Tuning a nanobody against an acyl carrier protein

The target, an acyl carrier protein from Alphaproteobacteria: MTEAEIIDRIEALVRDELDDDAISIQRSTRAVDVPGWDSLAHVRIVVAIERAFGVRFPMSAIGDVRDVGGLVDLIRRTA

The starting nanobody (VHH): EVQLVESGGGLVEAGGSLRLSCVASGLTFSSQGMAWFRQVPGQEREFVSHISRKSGITYYADSVKGRFTISRDNAKNAMYLQMNELKPDDTAVYYCAALRRGAKSIYSPDEYAFWGQGTQVTVSS

Predicted structure:
């Protein structure tokens, strides 16, 4: 999968989880930049990503993610 | 077969109110972001309002903000537009539309996969 395809899938998952079809994300997007993406939503979004990509992230890696780019990199390393 | 059917249009004097309805069939309505657009002959369809699939967030064009209210009832597969303080400039055919999968914007007609046939709203002065 290309990075763009991964980002598109993450965007769809975030839109669904936060119930906001206007959300747009890119590699540099941080959770704090997205309305409703608080710490509880973050956990749900990460779980949704694991299910969608068929991956399982180490707990420490989840806590270290700073932006969407970090999620992309983590997906690629774990897949 | 997906169908979106608008109703509630008509003739109303300026300052009046109308409530539009859109009833959907043939799709999983609760999975669809929905919008209203309007069109004056000879012009492109203009975004009016959008409502998220679970009613968590709404968006409005600046020209209607504070006067129009979008809502939905997922149990009835229906979306509504309450139109208050109507102006002659609100005269148009109003369309309901369902957002396509993978849409990149809620504002562009090109991002909507399913459309109703429209209902005429005419505001006289």

The site was a strongly acidic patch of the target: a helical stretch bearing D8, E11, R15 and D16, then a loop running D19, D20, D21, A22. The nanobody's CDR2 met the loop with H50, S52, R53, K54, G56, I57 and Y59, and R53 also reached target D16. From CDR3, L99 and I106 rested against the loop, while A103 and K104 faced the helix. Numbering is sequential along each chain and follows no antibody scheme.

All structures and binding effects described here were computed, and none was measured. Substitutions are always in the nanobody, and each mutant was built from and compared with the reference, meaning the best design up to that point.

1. R53L decreased predicted affinity. In the reference, this CDR2 arginine formed salt bridges with target D16 and D21, and its backbone hydrogen-bonded to D19. With leucine, the complex could not be modelled reliably. A hydrocarbon side chain offers carboxylates neither charge nor hydrogen bonds, which probably explains the loss.

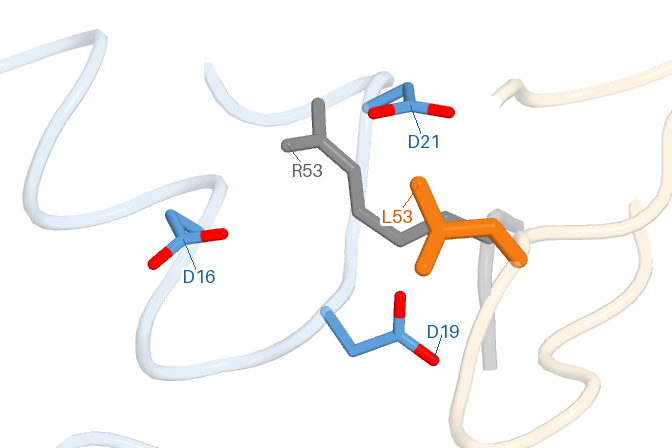
R53L beside target D16, D19 and D21, with the old side chain in gray, the new one in orange and target residues in blue. Only one of the repeated predictions is pictured each time, with dashes for its possible hydrogen bonds; a bond that most other predictions lack is treated as absent in the text.

2. R53Y+S55L+Y59V brought a large decrease in predicted affinity. No dependable binding pose emerged. These CDR2 substitutions removed the charge of R53, enlarged a serine that had only grazed target D19, and took away the Y59 ring, which had hydrogen-bonded to D20 and lain against A22. Their separate costs are unknown.

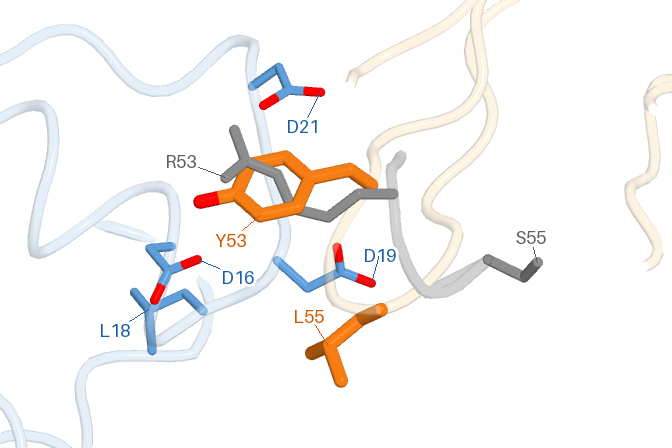
R53Y and S55L, overlaid on the earlier pose, near target D16, L18, D19 and D21.

3. With R101A, predicted affinity increased, and the mutant became the reference. Neither arginine nor alanine at this CDR3 position touched the target consistently. Elsewhere, nanobody R53 gained a hydrogen bond to the backbone of target R15, and Y59 settled against D20. The benefit may have been indirect, perhaps through the way CDR3 sat.

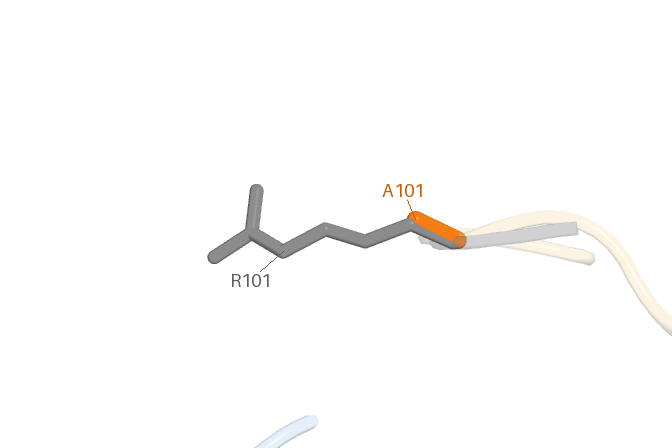
R101A, with no target residue close enough to be drawn.

4. G56S increased predicted affinity and was carried forward. By this stage the CDR2 glycine only brushed target D19. Serine nestled against that aspartate and hydrogen-bonded to it through both backbone and side chain, although R53 lost its bond to the target's R15 backbone. A small hydroxyl group suits a carboxylate, and it plausibly helped CDR2 close around D19.

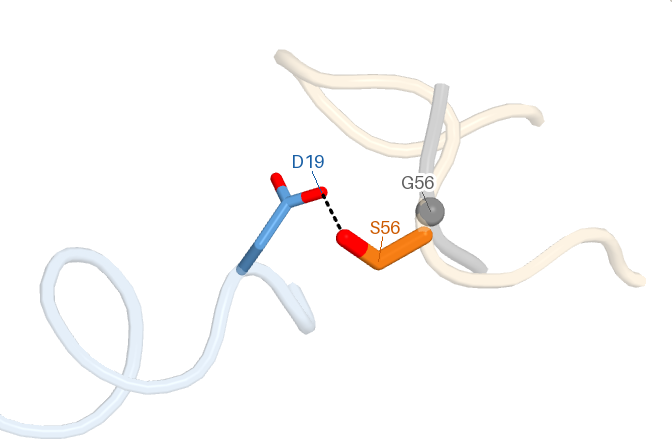
G56S next to target D19.

5. Predicted affinity decreased sharply for G33S+S52K+Y59G. The mutant could not be placed on the target with confidence. G33, in CDR1, had been at the fringe of target D21, whereas S52 had hydrogen-bonded to the side chain and backbone of D19, and Y59 had engaged D20 and A22. Crowding at 52 or the missing ring at 59 could have been responsible, but this mutant could not separate the causes.

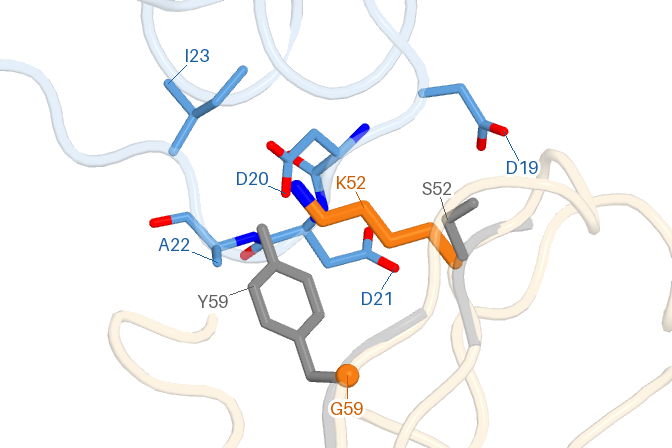
S52K and Y59G, superimposed on the earlier pose, with target D19 through I23.

6. L99G led to a decrease in predicted affinity. The CDR3 leucine had leaned on target D21, and glycine made no lasting contact. Nanobody K104 picked up a backbone hydrogen bond to target R15, evidently too little to compensate. Even an aspartate has carbon atoms to pack against, and removing the leucine likely left a gap beside them.

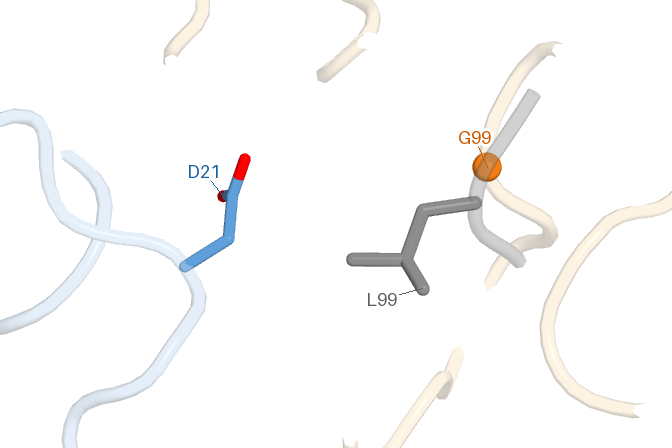
L99G beside target D21.

7. For S52W+R53F+S56Y, the decrease in predicted affinity was large. All three original residues had hydrogen-bonded to target D19, and R53 had also paired with D16 and D21. With aromatic rings in their place, the model found no convincing pose. Together, the rings were probably too bulky and too nonpolar for this cluster of aspartates.

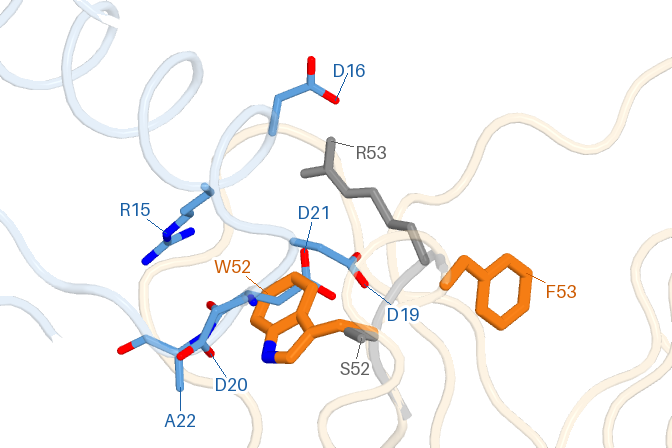
S52W and R53F, set onto the earlier pose, among target R15, D16 and D19 through A22.

8. R53Q decreased predicted affinity. Glutamine kept the backbone hydrogen bond to target D19 and formed a hydrogen bond to D16, but the salt bridges with D16 and D21 were gone. Unlike leucine, it preserved a credible pose. Polarity therefore seemed to do part of the job at 53, with arginine's charge and reach supplying the rest.

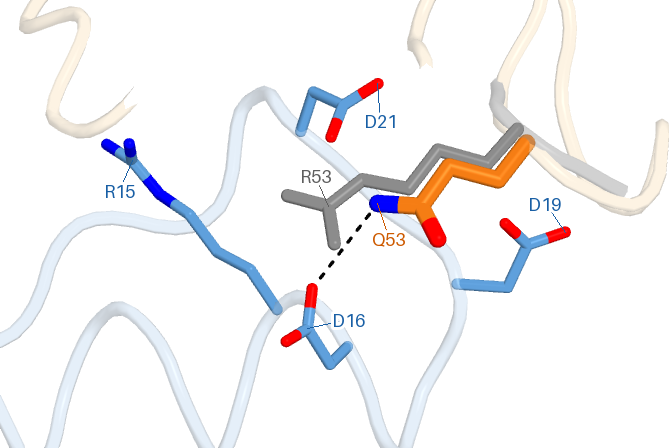
R53Q with target R15, D16, D19 and D21.

9. Predicted affinity decreased with S52G. The serine's hydrogen bonds to target D19 disappeared, leaving glycine in only faint contact with D19 and D21. Its neighbors adjusted: K54 bonded to the backbone of target D16 and I57 touched D19, while S56 no longer packed there. These shifts apparently could not replace a well-placed hydroxyl.

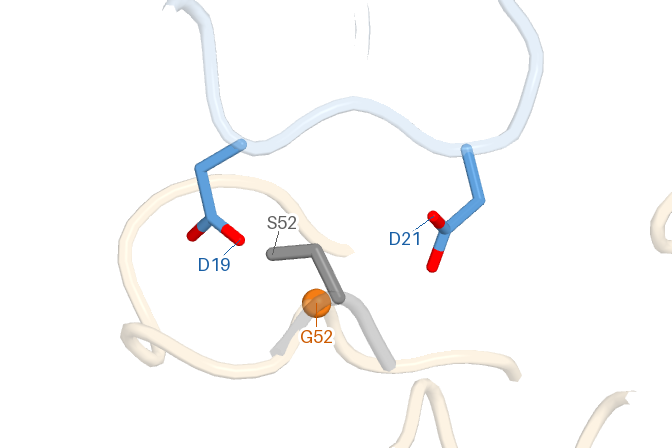
S52G near target D19 and D21.

10. K54Y also decreased predicted affinity. Like the CDR2 lysine, tyrosine lay against target D19 and hydrogen-bonded to it through the backbone, so the contacts did not explain the result. One possibility is that lysine's positive charge helped near so many aspartates, even without a salt bridge.

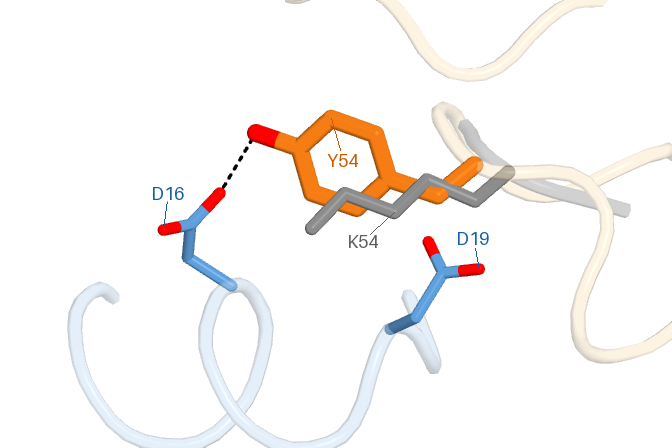
K54Y alongside target D16 and D19.

11. A103L produced a steep decrease in predicted affinity. Both residues made the same backbone hydrogen bond from CDR3 to target R15, and no altered contact accounted for the drop. The larger side chain may have been hard to accommodate at this point in the loop.

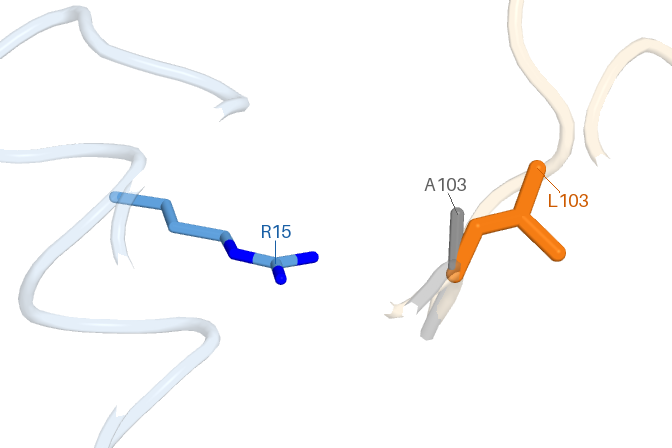
A103L next to target R15.

12. The combination L99M+G102Y+I106V decreased predicted affinity. Within CDR3, methionine still touched target D21, and valine still touched D21 and A22. Tyrosine reached D8 and A12 on the target helix, where glycine had only skimmed R15. The design thus lost ground while gaining contacts, and this mutant alone could not show which substitution was responsible.

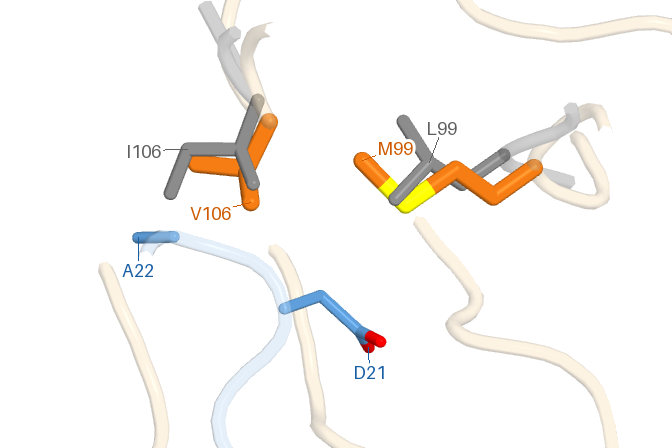
I106V and L99M against target D21 and A22.

13. On its own, S52K decreased predicted affinity greatly. The serine's close fit to target D19 gave way to a complex with no trustworthy pose, so this substitution could by itself have accounted for mutant 5. A positive charge looks attractive beside aspartates, but lysine was probably too long for the space.

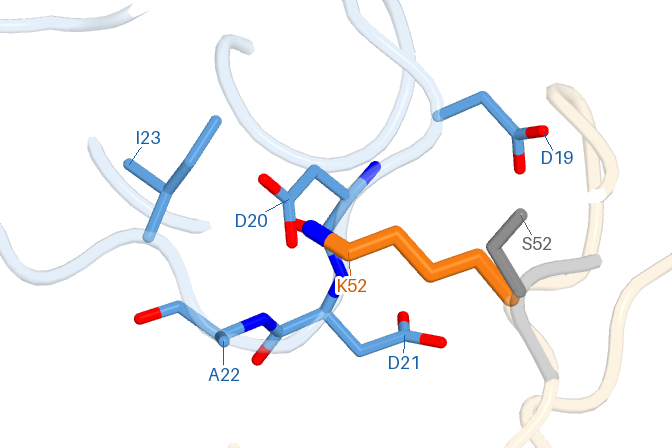
S52K, overlaid on the earlier pose, with target D19 through I23.

14. S52R likewise caused a large decrease in predicted affinity. Again the binding pose was uncertain, where serine had held the side chain and backbone of target D19. Since glycine had cost less than either long residue, position 52 appeared to need small size first and a hydroxyl second.

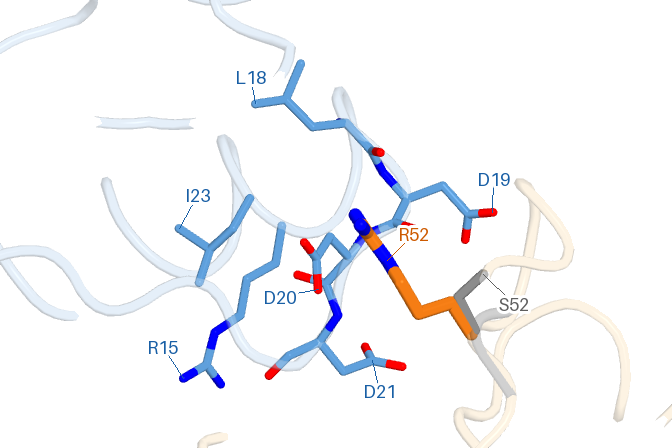
S52R, superimposed on the earlier pose, near target R15, L18 through D21, and I23.

15. G102Y alone increased predicted affinity and became the new reference. In place of glycine's glancing contact with target R15, the ring lay against D8 and A12. Alanine's short side chain leaves helix surface open, and a flat ring could plausibly cover it. The result suggested that the loss in mutant 12 came from L99M, I106V or both, conservative as they looked.

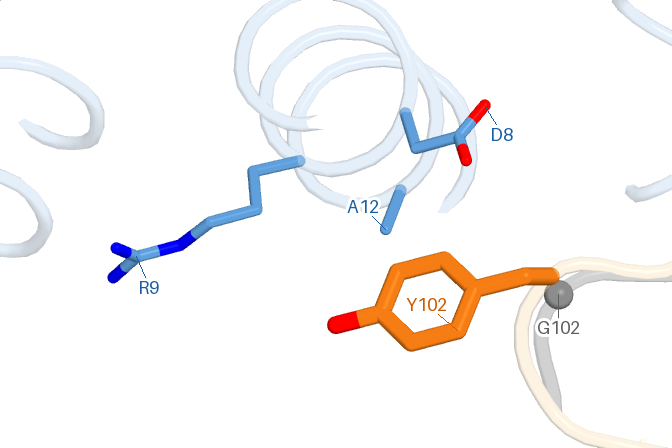
G102Y beside target D8, R9 and A12.

16. Predicted affinity increased with Q32Y+I57V+A113L, and all three were kept. In CDR2, valine packed against target D20 as isoleucine had. Position 32 in CDR1 and position 113 in CDR3 had no persistent target contact before or after, and nanobody K104 lost its salt bridge to target E11. The contacts did not explain the gain, and no single substitution could be credited.

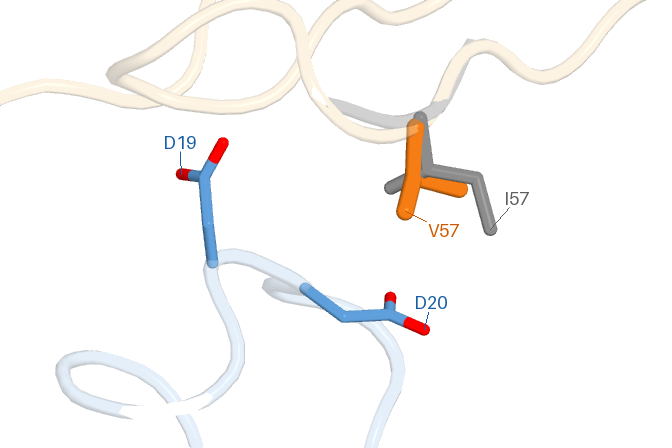
I57V near target D19 and D20.

Mutant 16 was the best design overall. It carried Q32Y+G56S+I57V+R101A+G102Y+A113L, its interface was modelled with confidence, and its predicted affinity showed a large increase over the start.

The final sequence: EVQLVESGGGLVEAGGSLRLSCVASGLTFSSYGMAWFRQVPGQEREFVSHISRKSSVTYYADSVKGRFTISRDNAKNAMYLQMNELKPDDTAVYYCAALRAYAKSIYSPDEYLFWGQGTQVTVSS

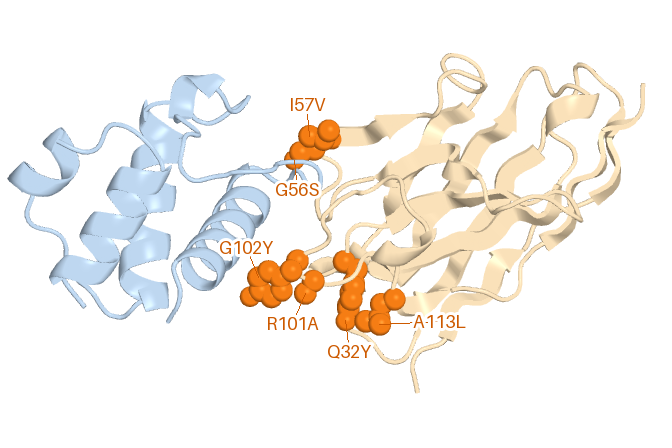
The final complex, with the target in pale blue, the nanobody in pale orange and the side chains that differ from the start as orange spheres.

For this target, the predictions favored a compact, polar CDR2 wrapped around D19. Serines at nanobody positions 52 and 56 hydrogen-bonded to that aspartate, supported by the backbone of residues 53 to 56. Arginine was preferred at 53, where it bridged target D16 and D21, and lysine did better than tyrosine at 54. H50 and Y59 hydrogen-bonded to target D21 and D20 respectively, though neither was tested alone.

In CDR3, the predictions favored close packing: L99 and I106 against the target loop at D21 and A22, and tyrosine at 102 against the helix at D8 and A12. Alanine was preferred over leucine at 103, where the backbone bonded to target R15. K104 kept a salt bridge to target D8, while the best design managed without the one to E11.

The changes to avoid, by these predictions, were long side chains at 52, added bulk at 103, neutral residues at 53, and glycine at 52 or 99. Acidic as the site was, positive charge was favored only in the right places: arginine served well at 53, did badly at 52, and was better replaced by alanine at 101.